Engineer: The target is azurin, with this sequence: MLVTGLLSFATTANEVEFKVQDTDAQDTNCEVRLEANDRMQFVQKQLFVNSTCETVTVLLQHIGKLPVTAMGHNVVVALASDMQGIAADSFKAGVANHYVTPGDERVIAVSKVIGGGETTRVSFAVAKLDPAQRYVFFCAAPGHWVMMKGELVISR

The starting minibinder is: QRERLAKVVARAVYERFGEEYGIESPDDVLVAIFPVAEDEDGNPYLYAYAQWGKEDVFFRVPEEDIEDAEEVEDEELVDFFKEILSQ

Co-folded model of the target and the binder:
């Protein structure tokens, strides 16, 4: 799992020394912010994954007020072609399994389910992504994927 | 009452689609009812998702069309949702 190592140095590019065993996603574009609300929406429709990161962290913030039992959200990262099949299992999987079948190999990452005012993080290795493929992020709560999805874009 | 509405929707799906898809009872229809939420323009809607076998449907109803649901019998609500599902 993501290990926090903090790089706080401000150095010139030609003298840049990374005294970093871990790169903090916040400083190097390895952490991306995703906001979910009480309208069953993600605010961001695209998340940009920096291909130079070893690990990317999605910071999911629920910016609404409704409790997890009424408007719970999580984020799942998967191939676009796998989204519907993963989402179809959500009723059976239940909230205890974050609405995803345990051990589903199609799932690249799945966060906890959170309610209004809560925040959670989920991380995945960039090596799991093939730049030639299309990836999505979506909420796995039953039915939410219909409105709550977006494109995960691999960039430099 | 979301639990009551979920049962009504499941029954509506069963009555509308049961013969077509071989649904044996309303209990084979999985339903999620969401709290009334507003769209981009502030219009309040109830959202529902139903799943049976390999099929699903996602739909919404303006809040004003169901605001007095507690005052009507389940049969009337079932007919209401069946009409929506026929669109």
């Amino acid at each position: 799992m993501l290990v926090t190592g903090l790089l706080s140095f401000a150095t010139t590019a030609n003298e840049v020394e990374f005294k970093v065993q871990d790169t903090d996603a916040q400083d190097t574009n390895c952490e991306v912010r995703l906001e979910a609300n009480d309208r069953m929406q993600f605010v961001q429709k695209q998340l940009f994954v920096n291909s130079t990161c070893e690990t990317v962290t999605v910071l999911l913030q629920h910016i609404g007020k409704l409790p997890v039992t009424a408007m719970g959200h999580n984020v799942v990262v998967a191939l676009a072609s796998d989204m519907q099949g993963i989402a179809a299992d959500s009723f059976k999987a239940g909230v205890a399994n974050h609405y995803v079948t345990p051990g589903d190999e199609r799932v690249i990452a799945v966060s906890k389910v959170i309610g209004g005012g809560e925040t959670t993080r989920v991380s995945f290795a960039v090596a799991k992504l093939d730049p030639a493929q299309r990836y999505v992020f979506f909420c796995a709560a039953p039915g939410h994927w219909v409105m709550m999805k977006g494109e995960l874009v691999i960039s430099r | 009452q979301r639990e009551r509405l979920a049962k009504v929707v499941a029954r509506a799906v069963y009555e509308r689609f049961g013969e077509e898809y071989g649904i044996e009872s309303p209990d084979d229809v999985l339903v999620a009812i969401f709290p009334v939420a507003e769209d981009e323009d502030g219009n309040p809607y109830l959202y529902a998702y139903a799943q049976w076998g390999k099929e699903d449907v996602f739909f919404r109803v303006p809040e004003e069309d169901i605001e007095d649901a507690e005052e009507v019998e389940d049969e009337e609500l079932v007919d209401f949702f069946k009409e929506i599902l026929s669109q």

Analyst: Every structure and effect on binding here comes from computation, not experiment.

Engineer: I'm thinking about P to Y at position 35 of the binder. Worth it?

Analyst: Probably not; binding is predicted to fall sharply. This loop proline only grazes the target's L66, A70 and M71, and with tyrosine no reliable complex emerges. The loop may need proline's rigidity or lack room for tyrosine.

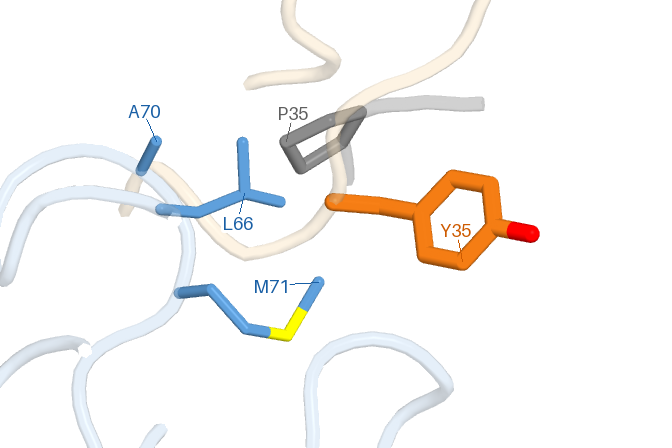
P to Y at position 35, with the old side chain gray, the new one orange, and target L66, A70 and M71 blue. Each close-up shows one of several predicted models, with close polar atoms joined by dashes; the discussion ignores those that don't recur across predictions.

Engineer: E to K at position 38: keep or toss?

Analyst: Toss; predicted binding is far worse. The glutamate, on strand 2, brushes target R39, while the lysine variant has no dependable placement. A positive charge beside that arginine plausibly repels it.

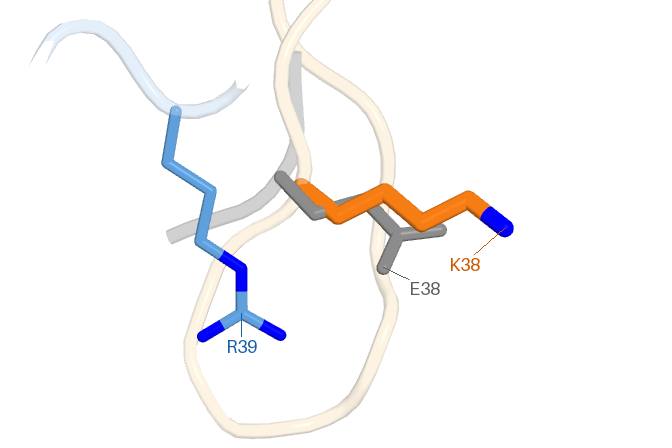
E to K at position 38, overlaid on the parent pose near target R39.

Engineer: Y to E at position 49: good idea or bad?

Analyst: Bad idea; computed binding drops steeply. This strand 3 tyrosine rests against target F91, P142 and G143. Glutamate leaves the docking uncertain, probably because it brings charge to a nonpolar patch.

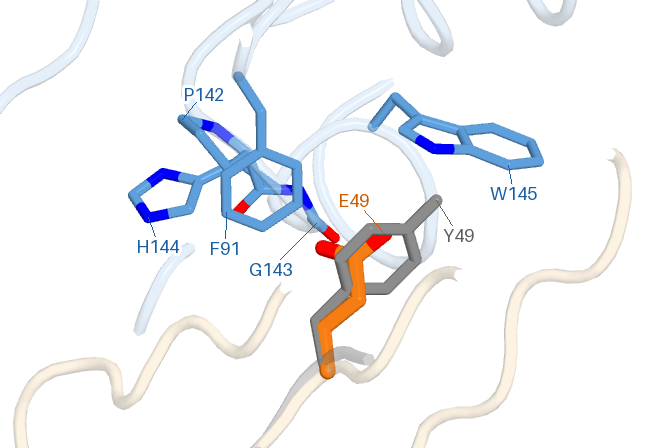
Y to E at position 49, overlaid on the parent pose near target F91, P142 and G143.

Engineer: Is Y to L at position 47 tolerated without loss of affinity?

Analyst: No, a large loss is predicted. Also on strand 3, this tyrosine meets target M40 and M147. Leucine yields no convincing complex, suggesting that hydrophobicity alone cannot replace the ring's reach and flat face.

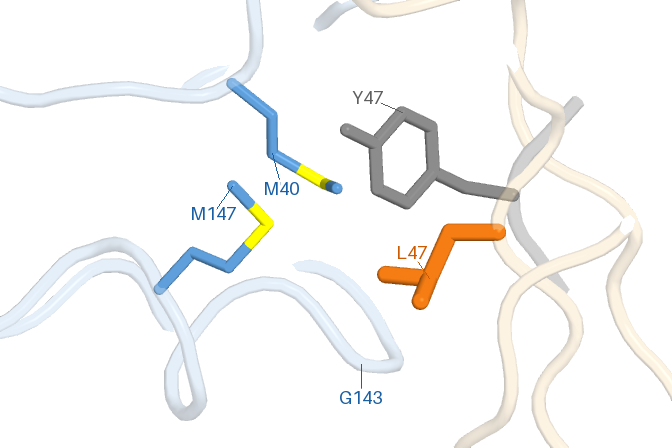
Y to L at position 47, with target M40, G143 and M147.

Engineer: Is A to E at position 32 worth making?

Analyst: Probably not; binding is expected to fall. The strand 1 alanine sits against target F91, and the glutamate variant cannot be placed reliably. A longer, charged group likely suits that ring poorly.

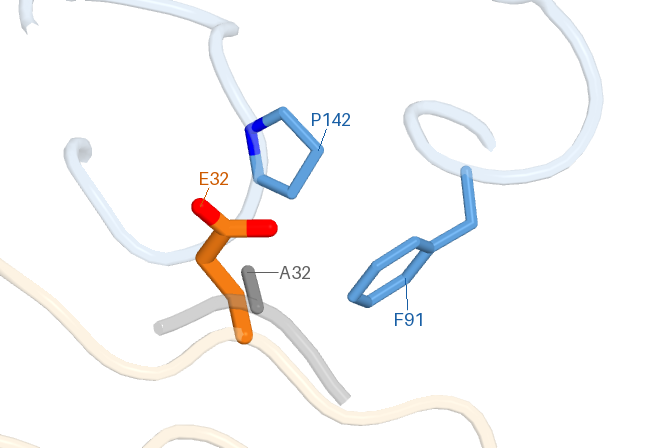
A to E at position 32, with target F91 and P142.

Engineer: A to Y at position 32, then: keep or toss?

Analyst: Toss; modelled binding worsens greatly. Tyrosine could in principle stack on target F91, but no clear arrangement results. Alanine's space may be too tight for a ring.

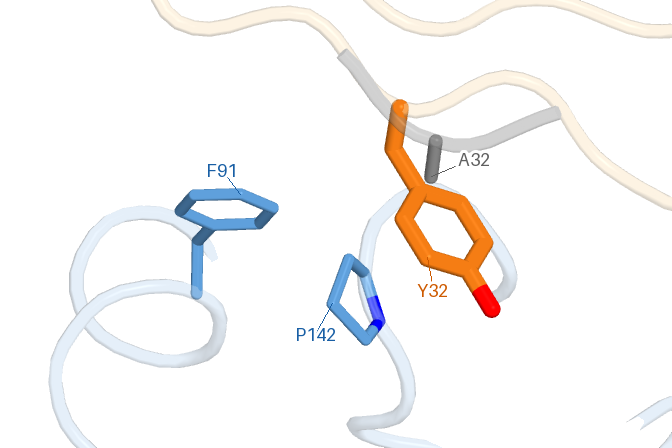
A to Y at position 32, with target F91 and P142.

Engineer: And A to M at position 32, good idea or bad?

Analyst: Bad idea; predicted binding drops sharply, again without a trustworthy complex. Even a flexible, nonpolar replacement fares poorly, so small size seems to matter opposite target F91.

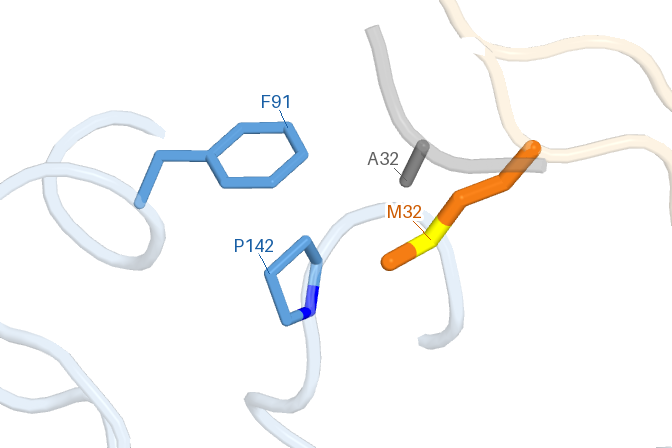
A to M at position 32, with target F91 and P142.

Engineer: Is Y to H at position 49 tolerated?

Analyst: No, much of the predicted affinity is lost, and the binding mode becomes uncertain. Histidine is aromatic but smaller and more polar, so it may cover target F91 and P142 less well.

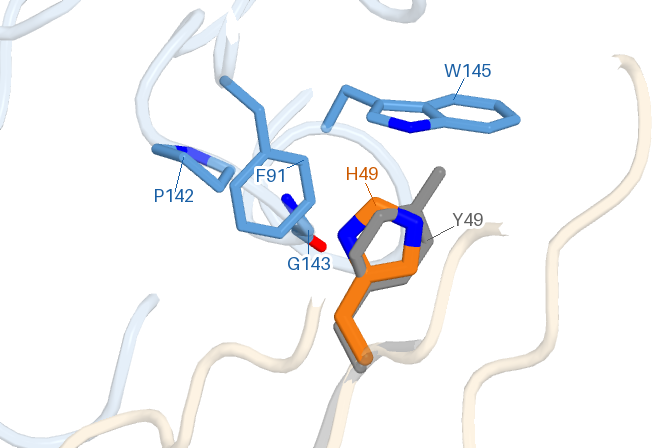
Y to H at position 49, overlaid on the parent pose near target F91, P142, G143 and W145.

Engineer: I'm considering K to L at position 54. Worth it?

Analyst: Probably not; a steep fall in binding is predicted. This loop lysine has no lasting target contact, yet the variant finds no reliable fit. The contacts don't explain it.

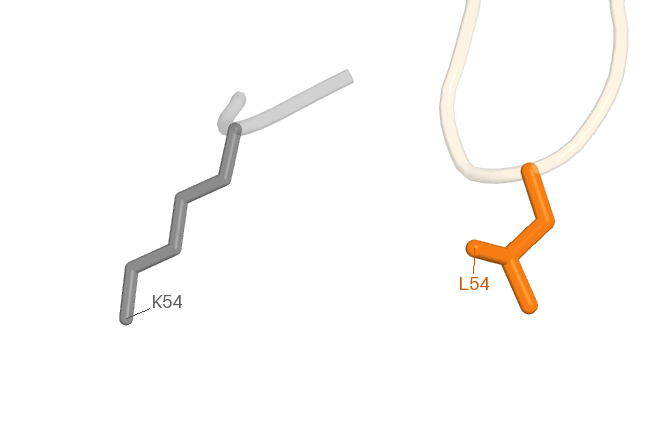
K to L at position 54, overlaid on the parent pose, with no target residue close enough to draw.

Engineer: E to D at position 38: keep or toss?

Analyst: Keep; predicted binding improves, and this becomes the parent sequence. Aspartate touches target R39 as lightly as glutamate does, but the binder shifts. Retaining the negative charge on a shorter side chain may let it settle better.

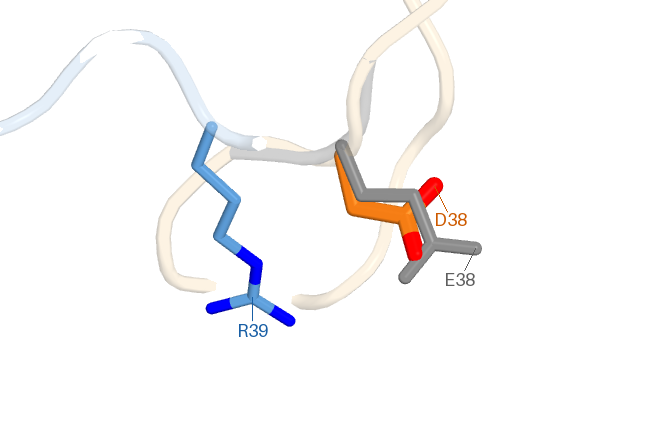
E to D at position 38 near target R39, with the old binder overlaid on the new pose.

Engineer: P to I at position 62: good idea or bad?

Analyst: Bad idea; computed binding drops heavily, leaving no well-defined complex. This strand 4 proline makes no consistent target contact, so the interface offers no explanation. It may support the binder's own shape.

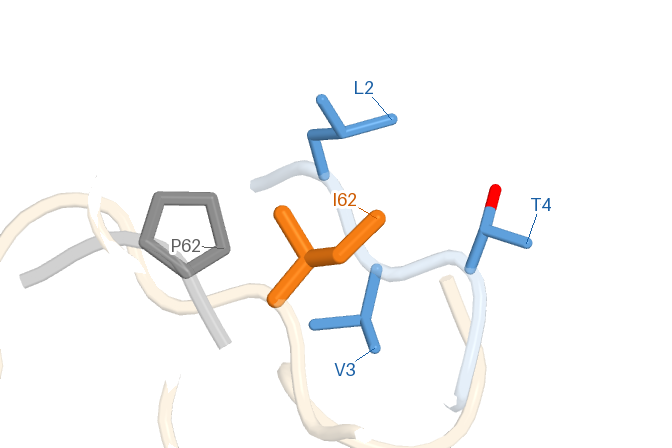
P to I at position 62, overlaid on the parent pose near target L2, V3 and T4.

Engineer: Are L to F at position 30 and Q to L at position 87 tolerated together?

Analyst: No, a large affinity loss is expected. Binder L30, on strand 1, lies against target F91, while the terminal Q87 has no regular partner on azurin. The variant's placement is uncertain. Crowding at F91 is possible, but neither replacement can be blamed individually.

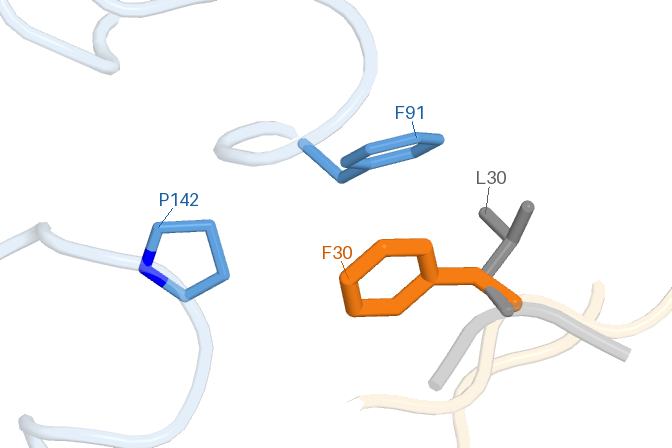
L to F at position 30, with target F91 and P142.

Engineer: Would Q to Y at position 51 be worthwhile?

Analyst: Probably not; binding is predicted to fall a long way. This strand 3 glutamine hydrogen-bonds to the backbone of target A88 and leans on F91. Tyrosine gives no dependable docking, perhaps because its bulk cannot preserve that geometry.

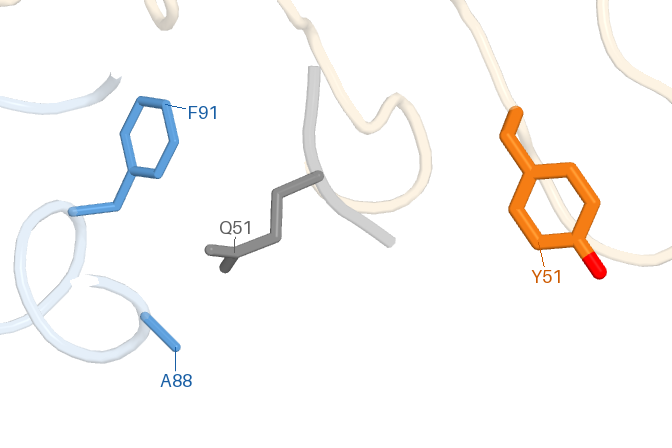
Q to Y at position 51, overlaid on the parent pose near target A88 and F91.

Engineer: R to S at position 60: keep or toss?

Analyst: Keep; predicted binding improves greatly, so S60 joins D38 in the parent sequence. Neither residue at this strand 4 position holds a target contact, but the pose moves. Binder Y47 now meets target G143 and hydrogen-bonds to its backbone. Binder F34 loses target M40, and binder F58 loses both M40 and M147. The benefit appears indirect, and its cause is unclear.

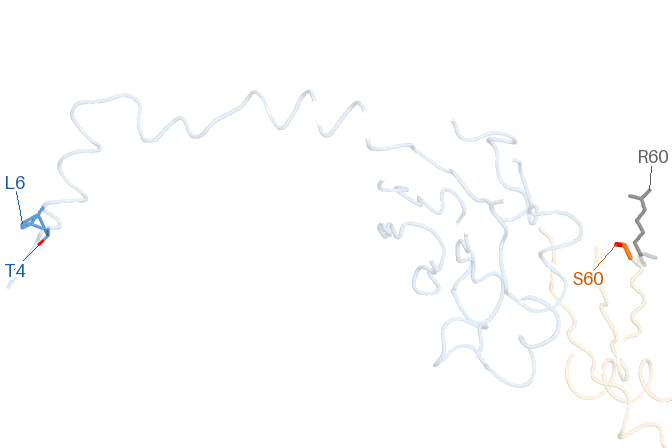
R to S at position 60, with target T4 and L6.

Engineer: A to I at position 37: good idea or bad?

Analyst: Bad idea here; modelled binding drops. The strand 2 alanine lies against target D38, their backbones hydrogen-bonded. Isoleucine moves both packing and backbone bond to target R39. Binder F34 and F58 regain target M40, and binder Q51 settles against target A88. However, binder F34 leaves target P142, binder P35 leaves target A70, and binder Y47 loses its bond to target G143. Those losses may outweigh the gains.

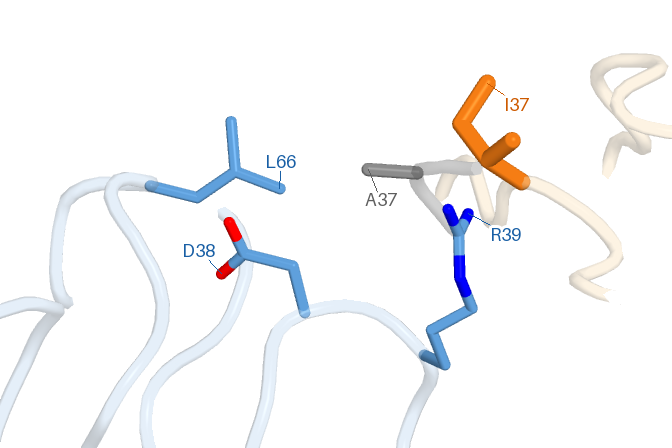
A to I at position 37, with target D38, R39 and L66.

Engineer: Is R to Q at position 2 tolerated?

Analyst: No, predicted affinity declines. The helix 1 arginine skims target T69 and A70, whereas glutamine keeps no contact. Binder P35 also loses target A70, although binder F34 and Y49 gain target M40 and V146, respectively. Arginine's reach may help steady this edge.

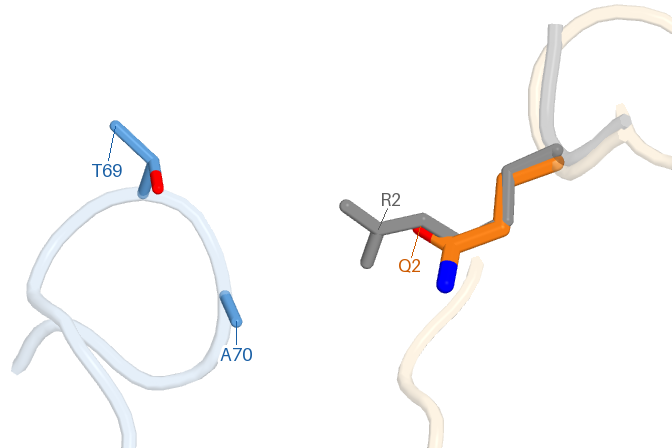
R to Q at position 2, with target T69 and A70.

Engineer: What about A to I at position 37 together with D to Y at position 56? Worth it?

Analyst: Probably, yes. A gain in binding is predicted, and both enter the parent sequence. On strand 4, aspartate only grazes target W145, while tyrosine nestles against Q84, W145 and V146. Isoleucine trades alanine's contacts with target D38 for packing against R39, M40 and M71. Binder F34 gains target M40 and G143, and binder P35 gains target M71. Binder V36 loses target R39, and binder Y47 loses target M40 and the G143 bond.

Since isoleucine alone does worse in the same parent, the tyrosine seems to tip the balance, perhaps by covering nonpolar surface. Whether it would help without isoleucine is unknown.

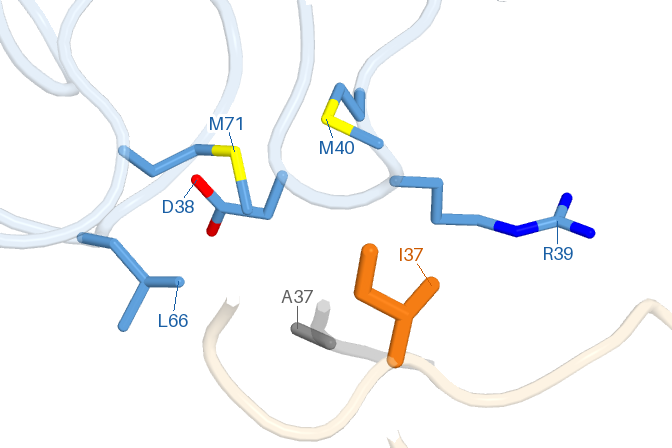
A to I at position 37, with target D38, R39, M40, L66 and M71.

Engineer: F to Y at position 34: keep or toss?

Analyst: Either; predicted binding is about the same, so the parent sequence retains phenylalanine. Both rings, on strand 1, contact target M40 and H144. Tyrosine exchanges packing against target G143 for a hydrogen bond to the P142 backbone, while binder A32 loses that proline. These changes may cancel.

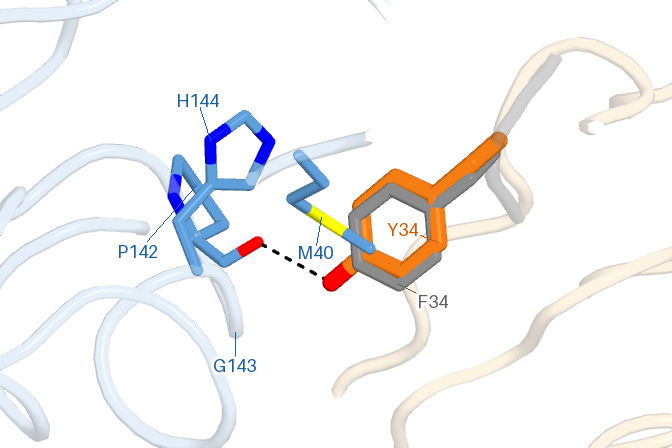
F to Y at position 34, with target M40, P142, G143 and H144.

Engineer: Which design comes out best overall?

Analyst: The one carrying A to I at position 37, E to D at position 38, D to Y at position 56 and R to S at position 60. It has a confidently modelled interface and is predicted to bind far better than the start.

Its sequence is: QRERLAKVVARAVYERFGEEYGIESPDDVLVAIFPVIDDEDGNPYLYAYAQWGKEYVFFSVPEEDIEDAEEVEDEELVDFFKEILSQ

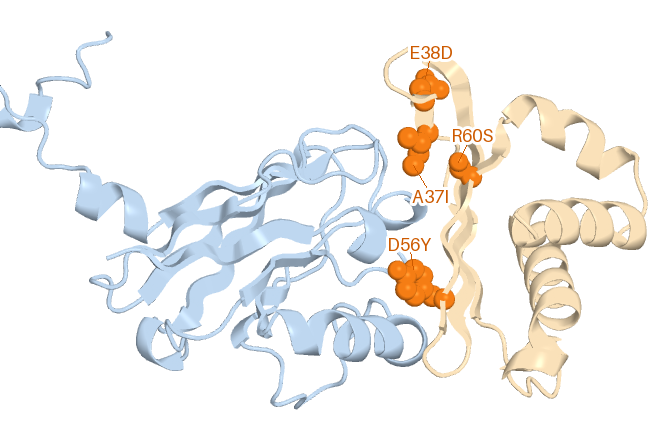
The final complex, with the target pale blue, the binder pale orange, and side chains that differ from the start as orange spheres.

Engineer: So what does azurin want from a binder?

Analyst: The predictions favor aromatic cover over a largely nonpolar surface. Binder F34, Y47 and F58 together cover target M40, H144, V146 and M147. Binder Y49 spans target F91, G143, W145 and V146, hydrogen-bonding to W145, and binder Y56 extends that cover to target Q84. Position 34 accepts phenylalanine or tyrosine.

Around target F91, they favor binder L30, a small A32, and Q51 with its bond to the target's A88 backbone. Near target R39 and M71, they favor binder P35, a short acidic residue at 38, and I37 when Y56 accompanies it. Serine is preferred to arginine at binder position 60.

They argue against enlarging binder position 32, putting tyrosine at 35 or 51, placing positive charge at 38, or shrinking the tyrosines at 47 and 49. Binder R2, K54 and P62 also deserve caution, since sparse contact does not make a position safe to change.